# Interface mutations in a minibinder against a bacterial phosphoesterase

Target sequence, a bacterial phosphoesterase or one domain of it: MKVGIISDTHDNMAKIKDMVSILNSRGVDFMLHAGDFIAPFSLGPFKDLKCGWAGVFGNNDGERKGLLKKSEGRIKNPPYFMKLSSKTIILMHELKSLDADVLICGHTHQPEISRNGDKLIINPGEVCGWLTGKSSLAILGIESLRAEIIYF

Starting minibinder, 92 residues: GRLAEIAERVLSEVEGKFPPYRPYVEKVRAELEKPEVRKAFEAAAAAGDKAEFKEVFYGAMHAVYEKAPENEVFQKAGFVMTRRVSELLSQQ

Modelled complex:
């Protein structure tokens, strides 16, 4: 099971469309968004994903009513706890020390994959690319707990 | 109130510091002057309601670039403004 992980899309419509194309071409089975979508209309390209998705609100997500309606409830308040293929995953925007197999965060716009004991920590970086100059996303193999950062 | 001051500060700073973003800032100001928007904005500001303030202020910002959804300059301006609002709100 491959999981696409993205964050900090910040209404960059061109890069959001690129991200959707990349995730579809990689055959991901599900997408997780770690927050800072911003405008509800930025969810439009998500209709072209070949997989389902879920997300959490980030600190810059102010139009929450519109985001909830447009996402059909897929965006939750962080932390959001889930289990995929017997692995525990916590999705959040700002990283907090919590107990799970995988912690997924955003906020810093800096991509990072790190381990603390048996715990995998993933920040996919920013889709928008405006803060660091590079757009990025992560792909996680759930069973192997192997992740990679893809720049675009 | 304090929230109204934050909005004006963000609009003025971006307008002054980033001349290419001035057309976007002007359009956001026009959205905020629409009667229904202005009423909601003033009510949120008077109540000190940060959540409703962001709903209204960001709604005005997004109304502008929703009409020009491929305008990267407007998208970048919105990025700068949104982050500045969040920064100033965290200082309250």
């Amino acid at each position: 099971m491959k999981v696409g992980i993205i964050s900090d899309t910040h209404d960059n419509m061109a890069k959001i469309k690129d991200m959707v194309s990349i995730l579809n071409s990689r055959g991901v089975d599900f997408m997780l968004h770690a927050g800072d979508f911003i405008a509800p209309f930025s969810l439009g390209p998500f209709k072209d994903l070949k997989c389902g998705w879920a997300g959490v609100f980030g600190n810059n997500d102010g139009e929450r009513k519109g985001l909830l309606k447009k996402s059909e409830g897929r965006i939750k308040n962080p932390p959001y706890f889930m289990k995929l293929s017997s692995k525990t995953i916590i999705l959040m925007h700002e990283l907090k020390s919590l107990d799970a197999d995988v912690l997924i965060c955003g906020h810093t716009h800096q991509p990072e994959i790190s381990r603390n004991g048996d715990k995998l920590i993933i920040n996919p970086g920013e889709v928008c690319g405006w803060l660091t100059g590079k757009s990025s996303l992560a792909i996680l193999g759930i069973e192997s707990l192997r992740a990679e950062i893809i720049y675009f | 109130g304090r929230l109204a001051e934050i909005a004006e500060r963000v609009l003025s700073e971006v307008e002054g510091k980033f001349p290419p973003y001035r057309p976007y800032v002007e359009k956001v100001r026009a959205e905020l002057e629409k009667p229904e928007v202005r009423k909601a904005f003033e009510a949120a500001a008077a109540a000190g309601d940060k959540a409703e303030f962001k709903e209204v202020f960001y709604g005005a910002m997004h109304a502008v670039y929703e009409k020009a959804p491929e305008n990267e300059v407007f998208q970048k301006a919105g990025f700068v403004m949104t982050r500045r609002v969040s920064e100033l709100l965290s200082q309250q």

The site on the target consists largely of loops. It combines nonpolar side chains (Ile38, Ala39, Phe41, Trp130, Leu131) with charged ones (Asp11, Lys17) and a polar stretch from Asn59 to Lys65 that includes Gly62 and Glu63. The binder approaches mainly through helices 4 and 5.

All structures and binding effects described here are computed, and none has been tested by experiment. Each round introduces mutations into the parent sequence, the best binder so far, and is judged against it.

## The contact faces of helices 4 and 5

Round 1 mutates tyrosine 58 to isoleucine and lysine 76 to isoleucine, and predicted binding is much weaker. Binder Tyr58 lies against target Gly62, whereas Ile58 only grazes that loop. Binder position 76 meets target Trp130 either way. Glycine leaves its backbone accessible to a flat ring, so losing the tyrosine is the likelier cause, although the mutations are not separated.

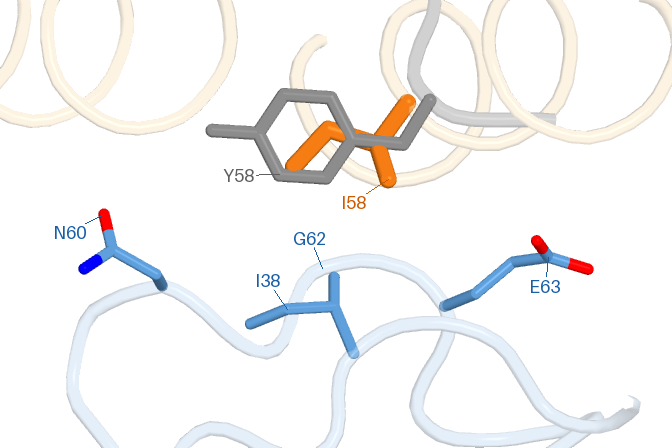
Tyrosine 58 to isoleucine, with the old side chain in gray, the new one in orange, and target Ile38, Asn60, Gly62 and Glu63 in blue. Each close-up shows one of several predicted models, with close polar atoms joined by dashes; the discussion ignores those that don't recur across predictions.

Round 2 mutates tyrosine 65 to glutamine and threonine 82 to isoleucine, and predicted binding is stronger. Binder Gln65 stays against target Phe41 but gives up the tyrosine's contact with target Ala39 and its hydrogen bond to target Asp11, which binder His62 takes over. Binder Ile82 meets target Asn60, as the threonine does. The gain could reflect the rearranged hydrogen bonding or the added nonpolar surface. Both mutations are carried forward.

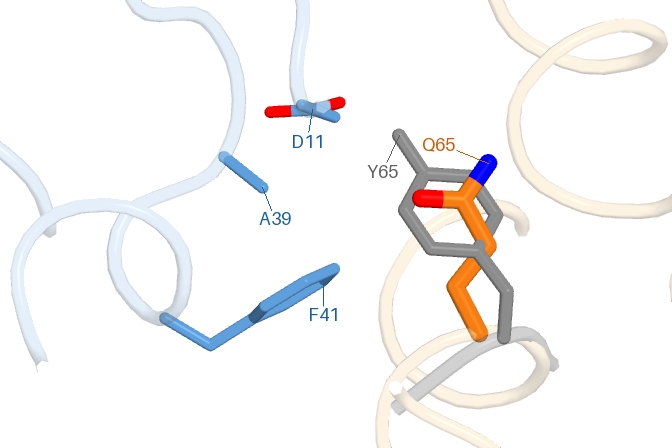
Tyrosine 65 to glutamine, beside target Asp11, Ala39 and Phe41.

In round 3, glutamate 55 to alanine and phenylalanine 79 to leucine make the modelled interaction much weaker. Alanine cannot form the hydrogen bonds that binder Glu55 makes to the backbone of target Arg64 and Lys65, and the salt bridge from binder Glu52 to that lysine also disappears. Binder Leu79 keeps target His10 and Trp130 but trades His109 for Leu131. Either mutation could be responsible.

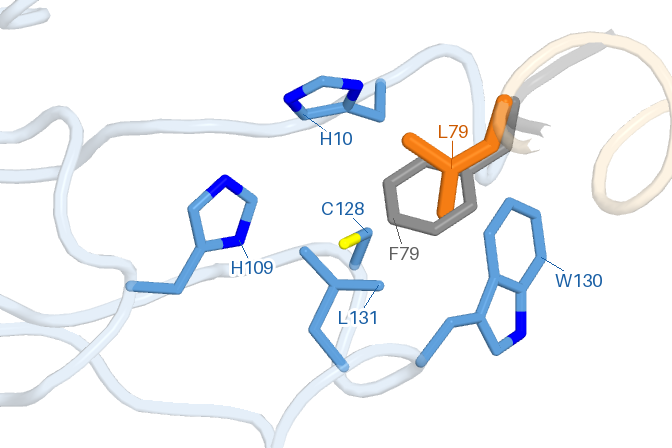
Phenylalanine 79 to leucine, among target His10, His109, Trp130 and Leu131.

Round 4 changes only tyrosine 58 to leucine, and the design is predicted to bind more weakly. Leucine still reaches target Gly62, and binder Lys54 even gains a hydrogen bond to the backbone of target Asn59, so the contacts do not explain the decline. A ring may simply cover this loop better than a branched side chain.

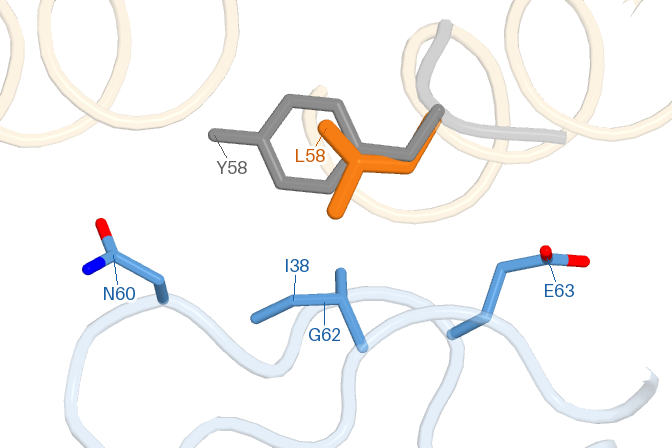
Tyrosine 58 to leucine, with target Ile38, Asn60, Gly62 and Glu63.

For round 5, tyrosine 58 to lysine with glutamate 72 to isoleucine, the predicted effect is strongly negative. The complex cannot be modelled reliably, leaving the new contacts unknown. In the parent sequence, Glu72 only skims target Trp130, which makes removal of the ring from target Gly62 the more plausible cause.

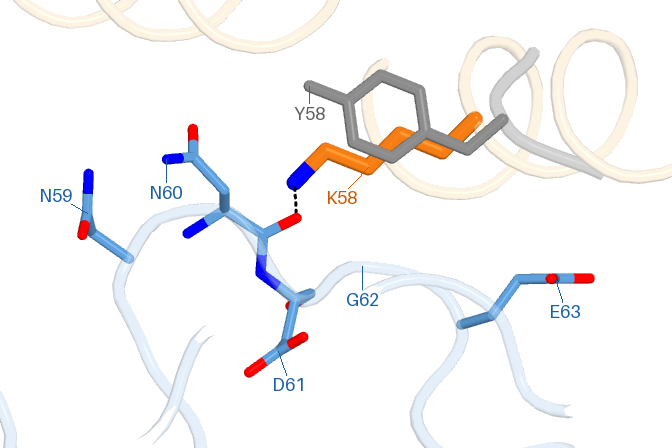
Tyrosine 58 to lysine, shown with the target loop from Asn59 to Glu63.

Round 6 combines glutamate 55 to tyrosine with arginine 83 to lysine, giving much weaker predicted binding. Binder Tyr55 rests against target Glu63 and Lys65 but lacks the glutamate's backbone hydrogen bonds. Binder Lys83, shorter than arginine, loses target Leu131. Both losses may contribute.

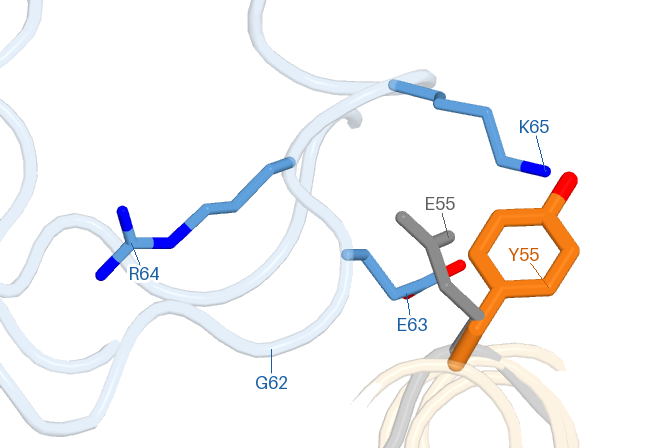
Glutamate 55 to tyrosine, beside target Gly62, Glu63, Arg64 and Lys65.

With glutamate 55 to aspartate and phenylalanine 79 to serine, the round 7 design is predicted to bind far more weakly. Binder Asp55 keeps the charge but loses the backbone hydrogen bonds and sits near the similarly negative target Glu63, suggesting that side-chain length matters. Binder Ser79 retains target Trp130 but no longer reaches target His10 or His109. The two effects cannot be told apart.

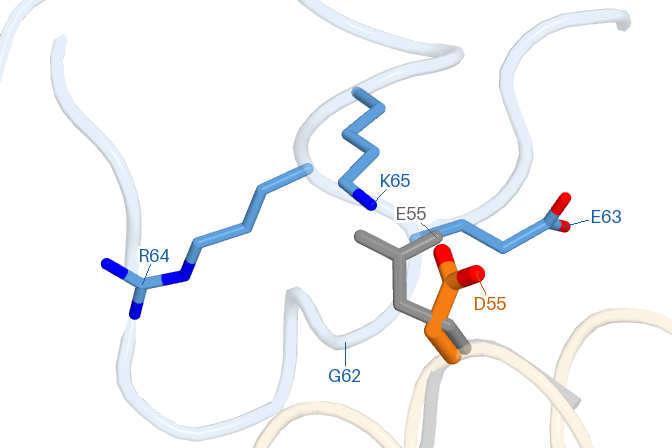
Glutamate 55 to aspartate, near target Glu63, Arg64 and Lys65.

## The surface around target Asp11 and Phe41

Round 8 mutates histidine 62 to phenylalanine and glutamine 75 to tyrosine, and the modelled interaction gets much weaker. Both rings find additional contacts, Phe62 with target Pro40 and Tyr75 with target Asp11, Met13 and Phe41. However, the histidine's hydrogen bonds to target Asp11 and Glu63 vanish, as does the salt bridge between binder Glu70 and target Lys17. The extra packing apparently does not repay these polar losses.

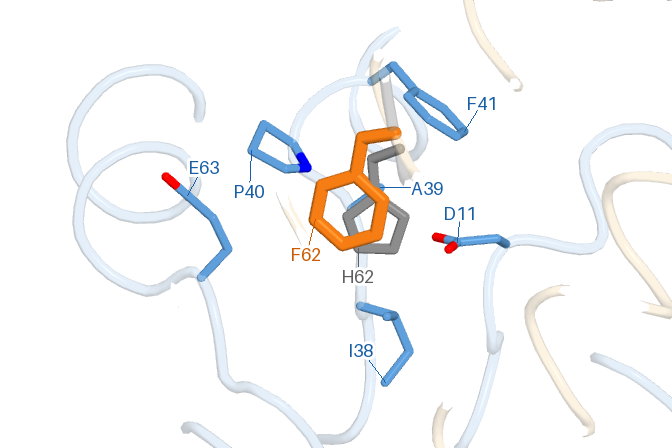
Histidine 62 to phenylalanine, among target Asp11, Ile38, Ala39, Pro40, Phe41 and Glu63.

Round 9 mutates tyrosine 24 to phenylalanine and methionine 61 to lysine, and the design is predicted to bind more tightly. Binder Met61 has no persistent target contact, whereas Lys61 forms a salt bridge with target Asp11, whose hydrogen bond from binder His62 is lost. Position 24, in binder helix 2, has no lasting contact with the target in either form. The charge pair is the likelier source of the gain, though an internal effect of Phe24 is possible. Both mutations join the parent sequence.

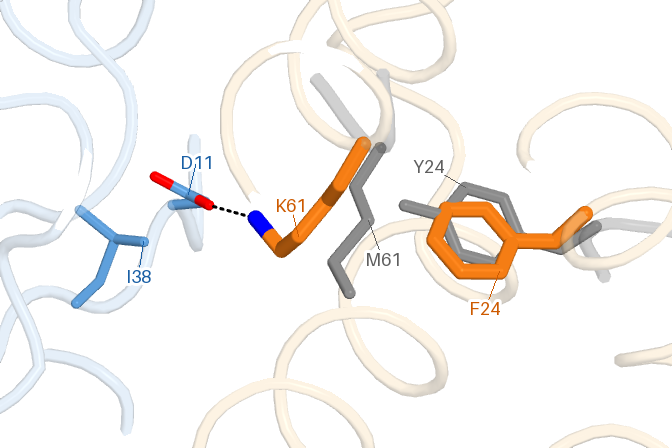
Methionine 61 to lysine and tyrosine 24 to phenylalanine, with target Asp11 and Ile38.

## The ends of helix 4

In round 10, glutamate 52 to leucine and lysine 54 to glutamate have a strongly negative predicted effect. Binder Leu52 cannot keep the salt bridge to target Lys65, and binder Glu55 also loses its hold on that lysine. Binder Glu54 only brushes target Gly62, where Lys54 lies against it. Together the mutations appear to loosen this end of the helix.

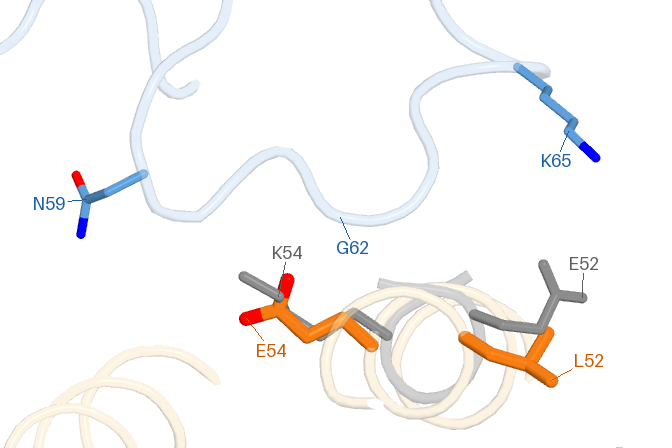
Lysine 54 to glutamate and glutamate 52 to leucine, with target Asn59, Gly62 and Lys65.

Round 11 introduces glutamate 66 to lysine and glutamate 70 to arginine, and predicted binding is weaker. Binder Lys66 retains little of the glutamate's contact with target Phe41. In the adjoining binder loop, Arg70 loses the salt bridge to target Lys17. An acid probably suits that lysine better, although neither charge reversal is tested alone.

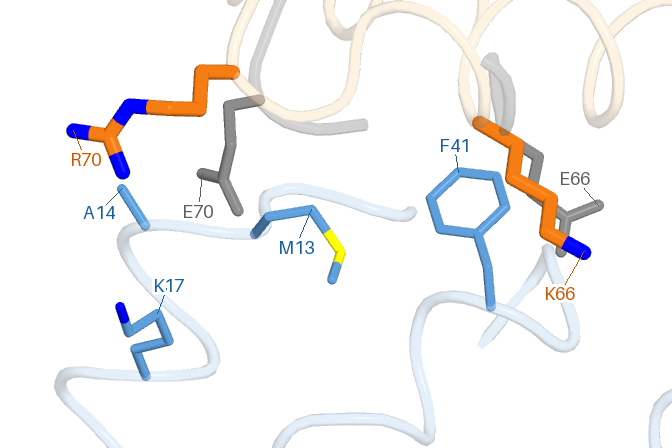
Glutamate 70 to arginine and glutamate 66 to lysine, with target Met13, Ala14, Lys17 and Phe41.

Round 12, alanine 51 to threonine, leaves predicted binding essentially unchanged. Binder Ala51 is only marginally in contact with target Gly62, and threonine finds no stable partner, consistent with a peripheral position. The parent sequence keeps alanine.

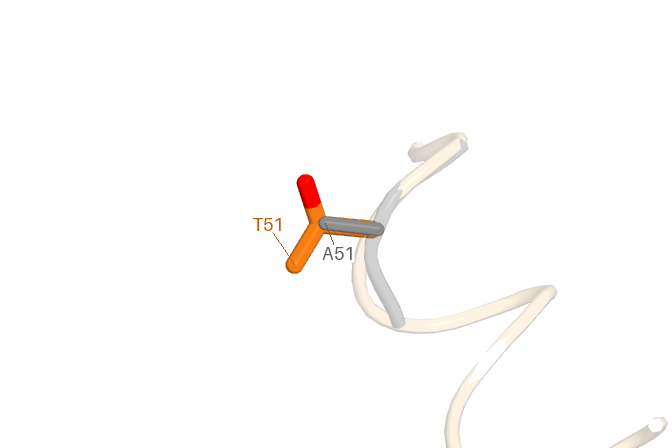
Alanine 51 to threonine, with no target residue near enough to be drawn.

## Helix 4 along target Phe41 and Glu63

Round 13 changes only histidine 62 to threonine, and the modelled interaction gets stronger. Binder Thr62 preserves the hydrogen bond to target Glu63 and the contact with target Ala39, while its other packing shifts from target Ile38 and Pro40 to Phe41 and Glu63. Binder Tyr58 now also reaches target Glu63, and binder Ile82 reaches target Ile38. A smaller hydrogen-bond donor may let the surfaces settle together more closely. Threonine is carried forward.

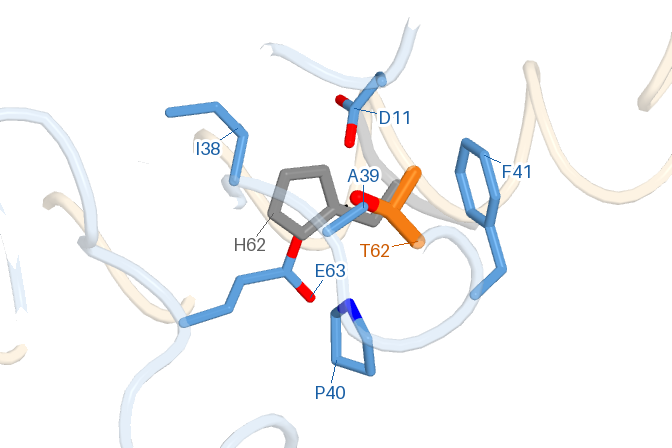
Histidine 62 to threonine, among target Asp11, Ile38, Ala39, Pro40, Phe41 and Glu63.

In round 14, threonine 62 to serine has a roughly neutral predicted effect. Serine gives up packing against target Ala39 and Glu63 but keeps the hydrogen bond to the latter and the contact with target Phe41. The hydroxyl therefore seems more important than the methyl group. Threonine stays in the parent sequence.

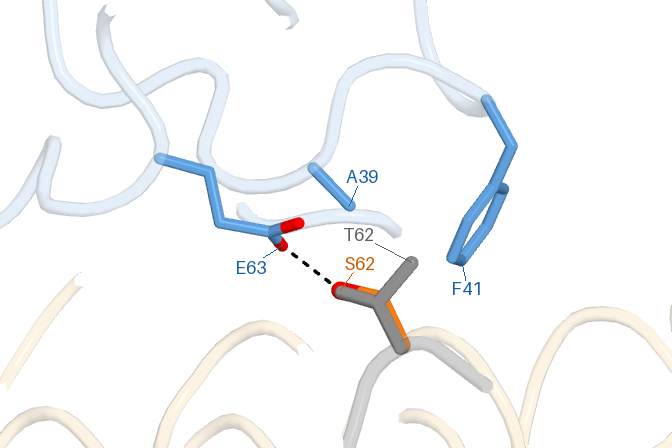
Threonine 62 to serine, beside target Ala39, Phe41 and Glu63.

Round 15 pairs glutamate 55 to tyrosine with glutamate 66 to tryptophan, and predicted binding is weaker. Binder Tyr55 again lacks the hydrogen bonds to the target backbone, and binder Glu52 loses its salt bridge to target Lys65. Binder Trp66 meets target Phe41, as the glutamate does, without gaining partners. The disruption around position 55 is the more likely cause, and neither mutation is kept.

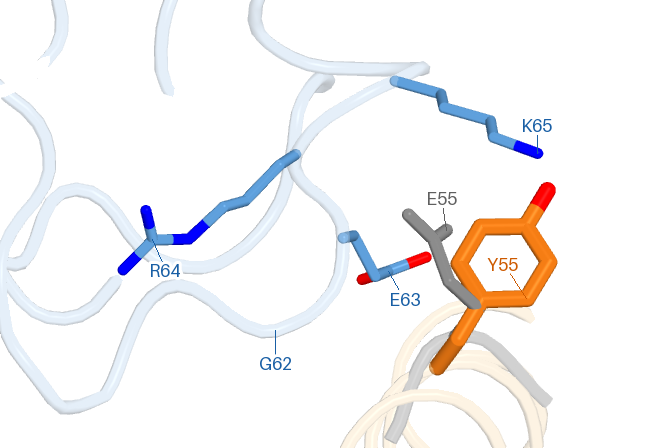
Glutamate 55 to tyrosine, shown with the target segment from Gly62 to Lys65.

## The complete interface

The best design is the one from round 13: GRLAEIAERVLSEVEGKFPPYRPFVEKVRAELEKPEVRKAFEAAAAAGDKAEFKEVFYGAKTAVQEKAPENEVFQKAGFVMIRRVSELLSQQ

It carries tyrosine 24 to phenylalanine, methionine 61 to lysine, histidine 62 to threonine, tyrosine 65 to glutamine and threonine 82 to isoleucine. Its interface is modelled with confidence, and it is predicted to bind much more tightly than the starting design.

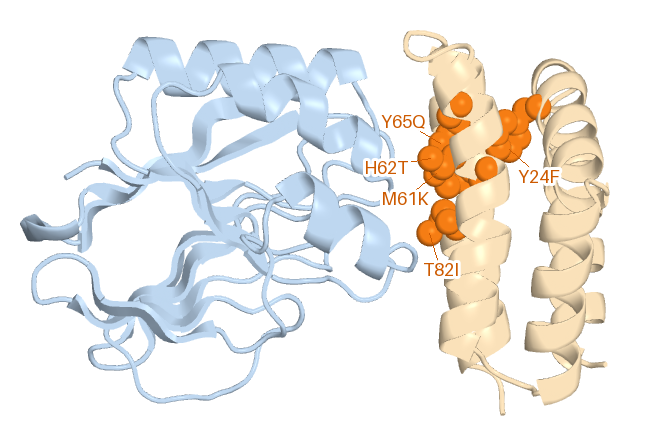
The final complex, with the target in pale blue, the binder in pale orange and the side chains that differ from the start as orange spheres.

The predictions favor a helix 4 that complements the target's polar groups. The clearest evidence, from single mutations, supports a tyrosine ring at binder position 58 over target Gly62, and threonine or serine at position 62 to hydrogen-bond with target Glu63. Paired mutations suggest a lysine at binder position 61 for target Asp11, a glutamate at 55 for the backbone of target Arg64 and Lys65, and acids at 52 and 70 for target Lys65 and Lys17, respectively.

With the same caution about paired changes, the predictions favor binder Lys54 beside target Gly62 and binder Gln65 beside target Phe41. On helix 5, they favor Phe79 against target His10 and Trp130, Ile82 against target Ile38 and Asn60, and Arg83 against target Leu131. They argue against replacing the ring at binder position 58 with an aliphatic chain, shortening the side chains at 55 or 79, removing the acids that face the target's lysines, and trading the hydrogen bond at 62 for nonpolar bulk.